# Reshaping a nanobody interface with a bacterial isochorismatase-like protein

The surface this nanobody covers, on a bacterial isochorismatase-like domain-containing protein, is built mostly from loops, with contributions from helices and strands. It mixes nonpolar patches with charged side chains and exposed backbone.

Target sequence: MTDLQPRSTAVVLIDLQHGILARELAPHPAAHVVANAARLTAAWRAAGATVVYVRVALGDIHTHVVDRPRARPDSFPANACDILPEAGMREGDFLVTKRQWGAFHATELDQILRRRGIRTIILGGVATNIGVETTARAAHDLGYDIVFAEDATSTLTADMHRFAFEQMFPTMGRVRSTDQLLAALPA

Starting nanobody: AVQLQASGGGFVQPGGSLRLSCAASGFTIRNRAFGWFRQAPGKEREFVSYIGSVGGYTYYADSVKGRFTISRDNSKNTVYLQMNSLRAEDTATYYCAKIRGFDFYWPDDDVDYWGQGTQVTVSS

Modelled complex:
């Protein structure tokens, strides 16, 4: 893990916003995900890493014809797409808005990362097997190295999270805890 | 045993107020989401209000927006519904429920557990 250089590393956190975190999450409760994300971004920002918070514009998601449709409300609470303050976003961090599962498609994310010389993404947020995994698969195809922050990530069920972290993510990158990623920073 | 005990219903005149309580036992409400639902005689049970697991996120059916307020007190392990400006059409049995989420991003967020109902009657 000592191969991570902060100046070429970005911390990218998916959808730590009111409308997403209001649900019960598993295996890590929303409060734990948010607290770990704040610890992670504070330390890596201080070391010179790029910090990106991604949010989804819930009212602007395309509706697909599917066998398991989601409910679509007439309106959303005003704060539904706002990043929770407890997630630790600071002035100078990047905020990227997506309108779908993946954070790269039709957003400025790749441009931000390329301009700043980023080679490695520390990835976390919600949901493990949805927005996080879609973003990881795109990052993989784009040639980024990925380190997944397991305990700064969560989803709908523990089984969904376990499948992603045990079967999928080790083939796309490295899996670490928040504590391991904090310990990886240079002395 | 997991239980949700709704209380605070009663008889009230139009324009009046009631506060419903939903006390949880056998589990902590912290990090969990809850909803209020109601069922009038001869009608299907309908959604009233939702409170999220974190961040004070709340959502209301259009029929009650501006009149009802959902809240929670994690230290008392209780969820509340403050009902103001009550109308005859608000007459129903009110149920609280533990739900996984009222999430518009991923489907299939059903009620995990229903509480016992409490009757609200709005009549002159």
């Amino acid at each position: 893990m000592t191969d991570l250089q902060p100046r070429s590393t970005a911390v990218v956190l998916i959808d730590l916003q009111h409308g997403i975190l209001a649900r019960e999450l598993a295996p890590h409760p929303a409060a734990h995900v948010v607290a770990n994300a704040a610890r992670l971004t504070a330390a890596w920002r201080a070391a010179g890493a790029t910090v990106v918070y991604v949010r989804v514009a819930l009212g602007d998601i395309h509706t697909h014809v599917v066998d398991r449709p989601r409910a679509r409300p007439d309106s959303f609470p005003a704060n539904a797409c706002d990043i929770l303050p407890e997630a630790g976003m600071r002035e100078g961090d990047f905020l990227v808005t997506k309108r779908q599962w993946g954070a790269f498609h039709a957003t400025e994310l790749d441009q931000i990362l390329r301009r700043r010389g980023i080679r490695t993404i520390i990835l976390g947020g919600v949901a493990t097997n949805i927005g996080v995994e879609t973003t990881a698969r795109a990052a993989h195809d784009l040639g980024y190295d990925i380190v997944f922050a397991e305990d700064a990530t969560s989803t709908l069920t523990a089984d969904m999270h376990r499948f992603a972290f045990e079967q999928m993510f080790p083939t796309m990158g490295r899996v670490r805890s928040t504590d391991q990623l904090l310990a990886a920073l240079p002395a | 045993a997991v239980q949700l005990q709704a209380s605070g219903g009663g008889f009230v005149q139009p324009g009046g107020s009631l506060r419903l309580s939903c006390a949880a036992s056998g589990f902590t409400i912290r990090n969990r989401a809850f909803g209020w639902f109601r069922q009038a005689p001869g009608k299907e049970r309908e959604f009233v209000s939702y409170i999220g697991s974190v961040g004070g996120y709340t959502y209301y059916a259009d029929s009650v927006k501006g009149r009802f307020t959902i809240s929670r007190d994690n230290s008392k392990n209780t969820v509340y519904l403050q009902m103001n400006s009550l109308r005859a059409e608000d007459t129903a049995t009110y149920y609280c429920a533990k739900i996984r989420g009222f999430d518009f991003y991923w489907p299939d967020d059903d009620v995990d557990y229903w509480g016992q109902g409490t009757q609200v009657t709005v009549s002159s």

Residues are numbered sequentially along each chain, without an antibody numbering scheme. All structures and binding outcomes here are computed predictions, not measurements.

At the start, the binder's CDR2 loop lies against target residues around Ala22 and Pro77. CDR3 presents the aromatic run Phe104, Tyr105 and Trp106, while charged binder residues pair with the target's Arg23 and Glu24.

## G52W and W106M

The predicted outcome of G52W with W106M is a large loss of binding. Binder Gly52 only grazes target Ala22, whereas Trp106 rests on target Ile130 and Leu156. The variant cannot be placed reliably, so its contacts are unknown. Crowding at position 52 or loss of the aromatic ring at 106 could be responsible.

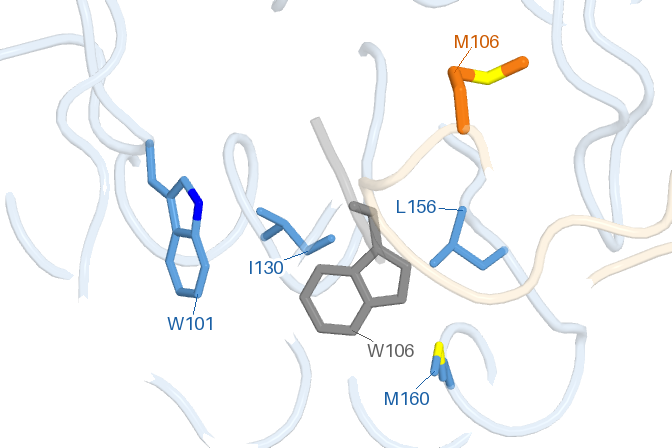
W106M, overlaid on the earlier pose near target Ile130 and Leu156, with the old side chain gray, the new one orange and target residues blue. Each close-up shows one of several predicted models, with close polar atoms joined by dashes; the text counts only contacts that most of the models share.

## N31F and P107E

Modelled with the target, the N31F and P107E variant seems a much weaker binder than the start. Asn31 originally meets target Pro29, and Pro107 meets target Arg68. Glutamate might pair with that arginine, but no dependable arrangement emerges. Proline's rigidity may matter, or phenylalanine may be too bulky.

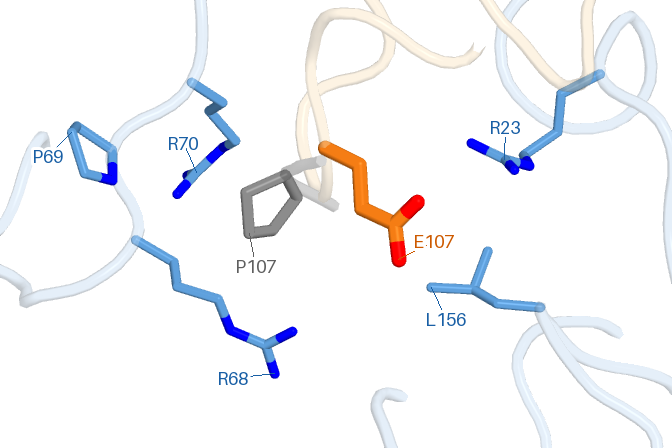
P107E beside target Arg68, Pro69 and Arg70.

## Y50R, S53P and T58G

With Y50R, S53P and T58G, predicted affinity falls far below the starting level. Binder Tyr50 and Ser53 hydrogen-bond to the target backbone around Ala22, while Thr58 brushes target Pro77. The new binding mode is uncertain. Proline lacks both serine's hydroxyl and its backbone NH, so it plausibly disrupts this network.

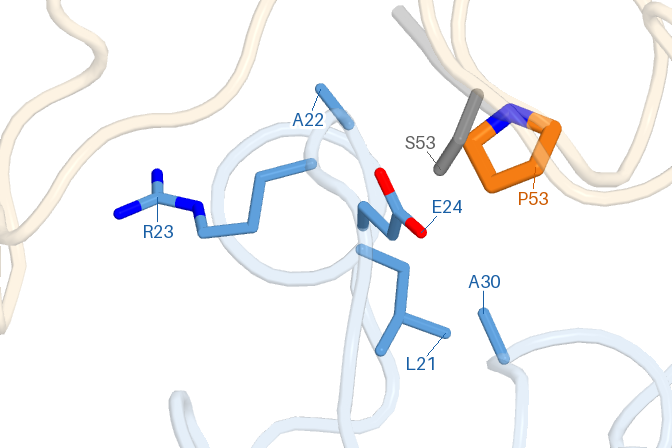
S53P beside target Leu21, Ala22 and Arg23.

## G52D and F104Y

As a variant of the start, G52D with F104Y is expected to bind much more weakly. Phe104 lies against target Ala71, Pro73 and Phe76, and Gly52 sits near target Ala22. Both mutations add polar groups near nonpolar surface, which may be costly, although no trustworthy structure shows this.

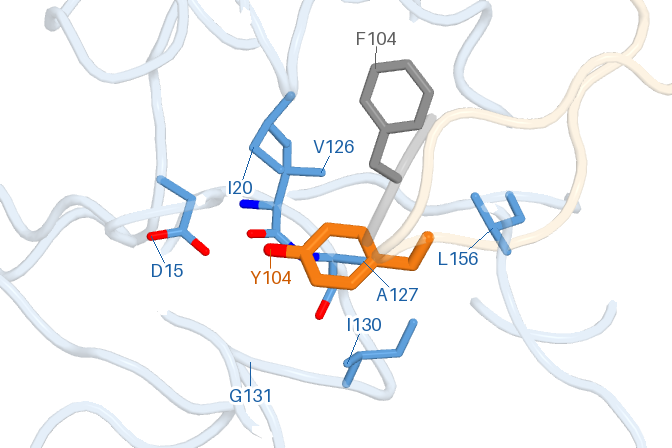
F104Y, overlaid on the earlier pose, with target Asp15, Ile20, Val126 and Ile130.

## Y57D and D108T

As a result of Y57D and D108T, much predicted affinity is lost. Tyr57 spreads across target His18, Gly19, Ala22, Pro77 and Ala80, whereas Asp108 hardly reaches target Arg68. The variant finds no convincing placement, perhaps because a small, charged aspartate cannot replace the broad ring.

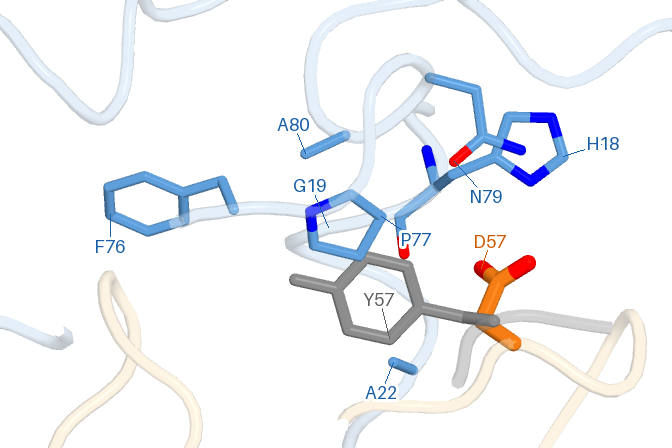
Y57D among target His18, Ala22, Pro77 and Ala80.

## P107A and D109I

The computed effect of P107A with D109I is weaker binding, so the start remains the best design so far. These mutations remove the proline against target Arg68 and the aspartate that forms a salt bridge with target Arg23. Either loss could matter, and the replacements' contacts are unresolved.

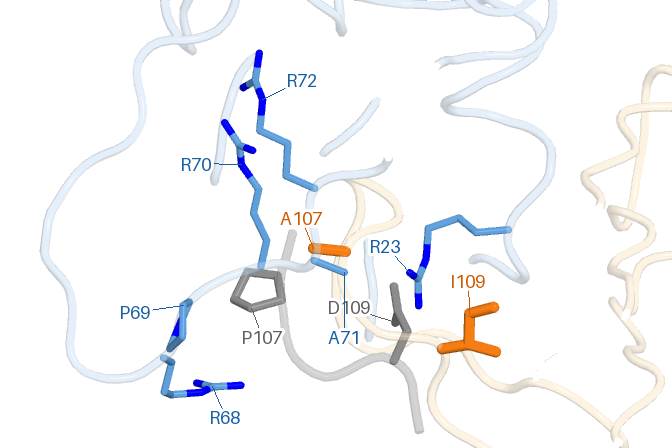
P107A and D109I, overlaid on the earlier pose near target Arg23 and Arg68.

## V54I and D103G

The predicted outcome of V54I with D103G is improved engagement of the target. Ile54 keeps valine's contacts with target Leu21 and Ala30 and extends to Ala31 and Leu84. Gly103 gives up a salt bridge to target Arg23 and only skims Ala71, and binder Arg32 loses its bridge to target Glu24. Fuller nonpolar packing may outweigh these losses, or glycine may relax CDR3. Both mutations are carried forward.

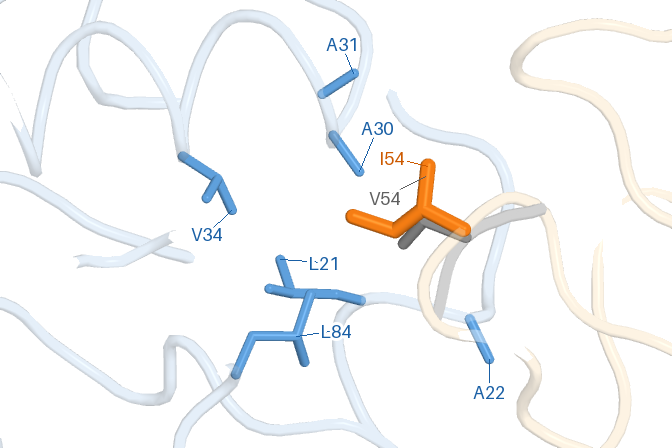
V54I among target Leu21, Ala30, Ala31 and Leu84.

## Y59V, W106F and D108L

In the modelled complex, the Y59V, W106F and D108L variant seems a stronger binder than the best design so far. Phe106 touches the same target residues that tryptophan reaches in that design: Ile20, Arg23, Val126, Ala127, Ile130 and Leu156. Val59 keeps target Pro77 but loses Pro73, and Leu108 has no persistent contact. The bridge from binder Arg32 to target Glu24 returns. The smaller ring may fit more comfortably, but the contacts single out no cause. All three mutations are kept.

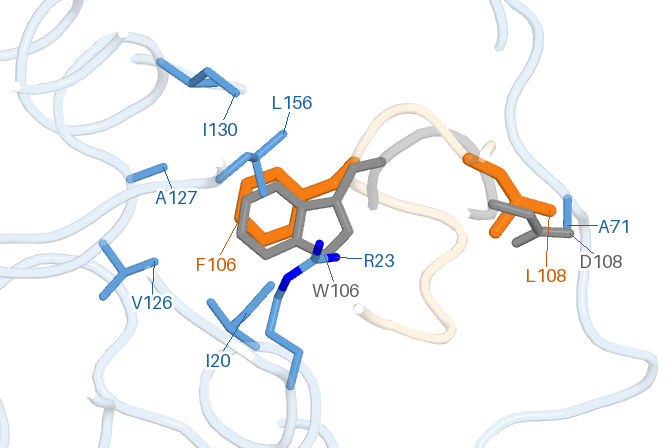
W106F and D108L with target Ile20, Ala71, Ile130 and Leu156.

## I54S and F106Y

With I54S and F106Y, predicted affinity drops sharply. Tyr106 retains the ring's contacts and adds hydrogen bonds to the backbone of target Val126 and Ala127, but Ser54 leaves the nonpolar patch that isoleucine covers. The added bonds apparently cannot repay the lost packing, and burying a hydroxyl may carry its own cost.

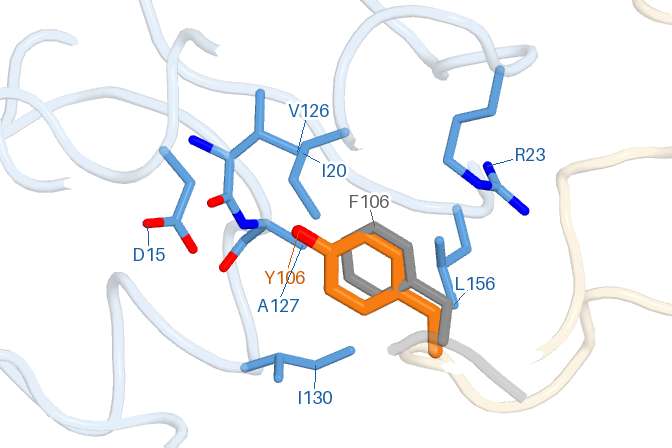
F106Y beside target Val126, Ala127 and Ile130.

## G55H, K98D and F104S

Compared with the best design so far, the G55H, K98D and F104S variant is predicted to be a far weaker binder. Binder Lys98 pairs with target Glu24, which aspartate would probably repel. Serine removes the ring lying on target Ile61, Arg72, Pro73 and Phe76, and histidine adds bulk near target His18. No credible binding mode remains to distinguish these explanations.

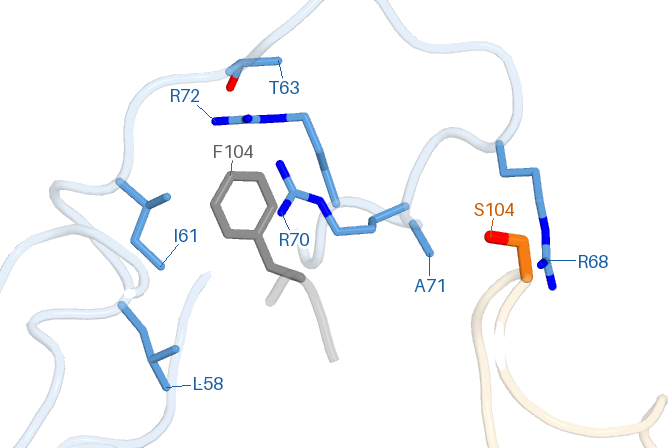
F104S, overlaid on the earlier pose near target Leu58, Ile61 and Arg70.

## Y57F and D110G

As a result of Y57F and D110G, predicted affinity is gained. Phe57 preserves tyrosine's contacts and adds target Asn79, suggesting that the hydroxyl is dispensable. Position 110 has no lasting contact before or after, yet CDR3 adjusts. Binder Gly103 gains a backbone hydrogen bond with target Ala71, and Phe104 trades target Ile61 and Arg72 for Gly19 and Leu58. Glycine may permit this adjustment, though its contribution is not isolated. Both mutations are carried forward.

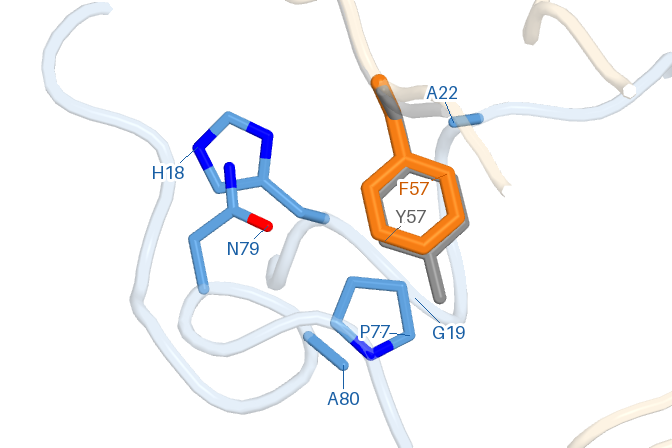
Y57F among target His18, Pro77, Asn79 and Ala80.

## I54W, F104I and F106D

The expected effect of I54W, F104I and F106D is much weaker binding. Trp54 loses target Ala22 and reaches Glu86, Ile104 holds no stable contact, and Asp106 leaves its largely nonpolar site for target Ala71. The whole binder shifts, plausibly because it has lost aromatic anchors in CDR3.

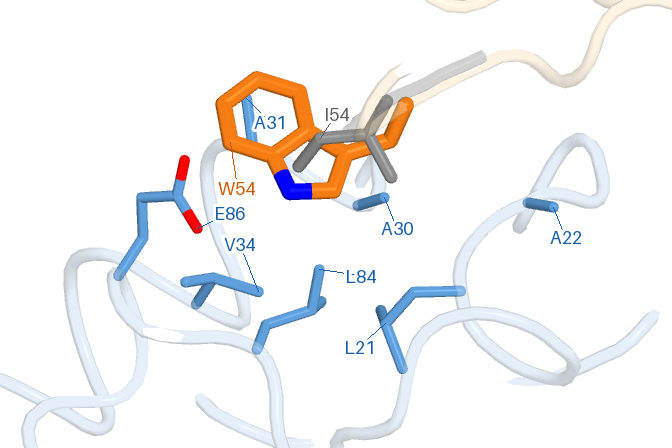
I54W among target Leu21, Ala30, Leu84 and Glu86.

## R100Y and F106W

The predicted outcome of R100Y with F106W is a large loss. Tyr100 keeps the backbone hydrogen bond with target Glu24, and Trp106 keeps phenylalanine's partners, so the local contacts do not explain it. Elsewhere, backbone bonds from binder Gly103 to target Ala71 and from binder Leu108 to target Pro69 disappear, hinting at a disturbed loop.

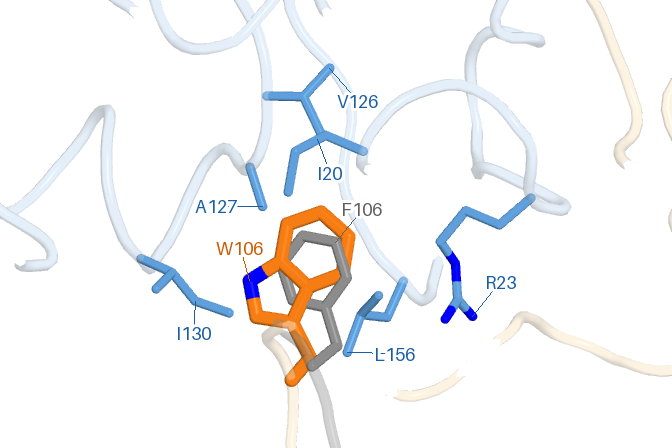
F106W among target Ile20, Val126, Ile130 and Leu156.

## I54F, L108G and D109I

Modelled with the target, the I54F, L108G and D109I variant seems to bind far more weakly. Phe54 reaches target Val34 and Glu86 but leaves Leu21 and Ala22. Gly108 loses the backbone bond to target Pro69, and Ile109 cannot form the salt bridge with target Arg23. Each change could contribute.

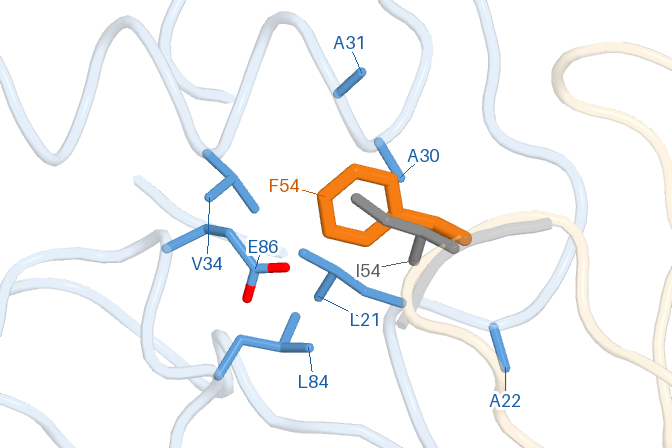
I54F with target Leu21, Val34, Leu84 and Glu86.

## F57Y, F106W and L108D

With F57Y, F106W and L108D, which all restore starting residues, predicted affinity is diminished. Tyr57 loses target Asn79, Trp106 retains only target Ile130 and Leu156, and Asp108 loses the backbone bond to target Pro69. The result supports the earlier replacements as a group without separating them.

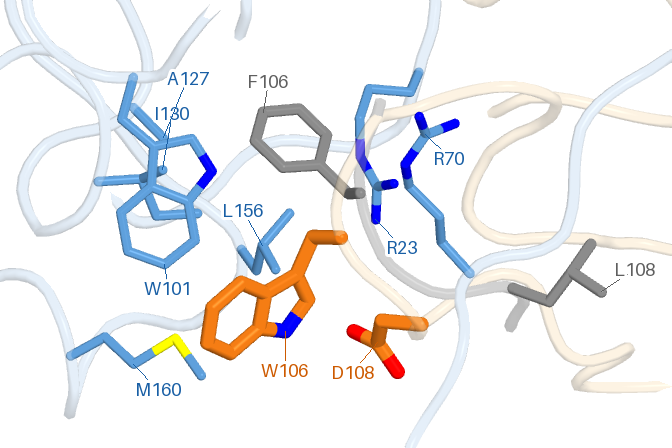
F106W and L108D with target Arg70, Ile130 and Leu156.

## I54L and R100H

As a variant of the best design so far, I54L with R100H is predicted to bind much more weakly. Leu54 keeps target Ala30 and Ala31 but loses Leu21, Ala22 and Leu84. His100 preserves the backbone bond to target Glu24 and also leans on that residue, while binder Leu108 loses its bond to target Pro69. Side-chain branching may matter at position 54, although histidine could share responsibility.

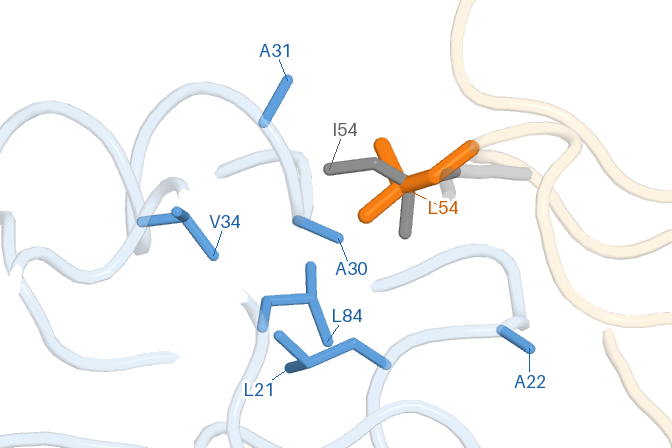
I54L among target Leu21, Ala30, Ala31 and Leu84.

## What this target wants from a binder

The best design overall carries V54I, Y57F, Y59V, D103G, W106F, D108L and D110G. It is predicted to bind far better than the start, with a confidently modelled interface.

Final sequence: AVQLQASGGGFVQPGGSLRLSCAASGFTIRNRAFGWFRQAPGKEREFVSYIGSIGGFTVYADSVKGRFTISRDNSKNTVYLQMNSLRAEDTATYYCAKIRGFGFYFPLDGVDYWGQGTQVTVSS

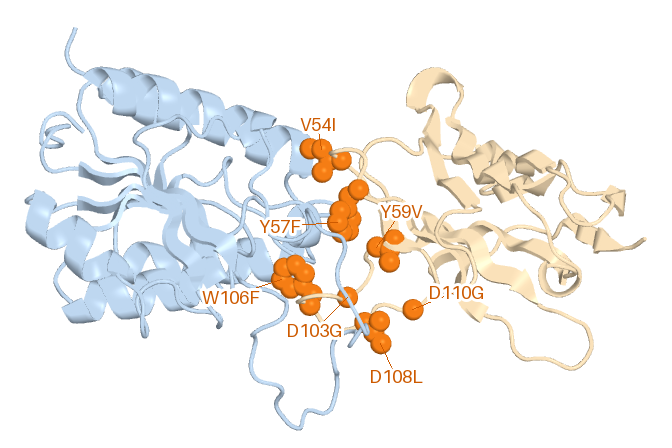
The final complex, with the target pale blue, the binder pale orange and side chains that differ from the start as orange spheres.

The predictions favor nonpolar side chains matched to their sites. In CDR2, that means isoleucine at 54 against target Leu21, Ala30 and Leu84, and phenylalanine at 57 across target His18 and Pro77. In CDR3, it means Phe104 against target Pro73 and Phe76, and Phe106 among target Ile20, Ile130 and Leu156. Binder Tyr105, never mutated, contacts target Trp101 and hydrogen-bonds to target Lys98.

Around this core, the favored design keeps binder Tyr50 and Ser53 bonded to the target backbone, binder Arg32 and Lys98 paired with target Glu24, and binder Asp109 paired with target Arg23. Its CDR3 backbone also bonds to target Pro69, Arg70 and Ala71.

The predictions disfavor designs that enlarge binder Gly52, replace Pro107, put polar, bulky or differently branched residues in place of Ile54, remove the rings at 57, 104 or 106, or give up the charge pairs at 98 and 109. Because every design changes several residues together, these preferences for individual positions remain inferences.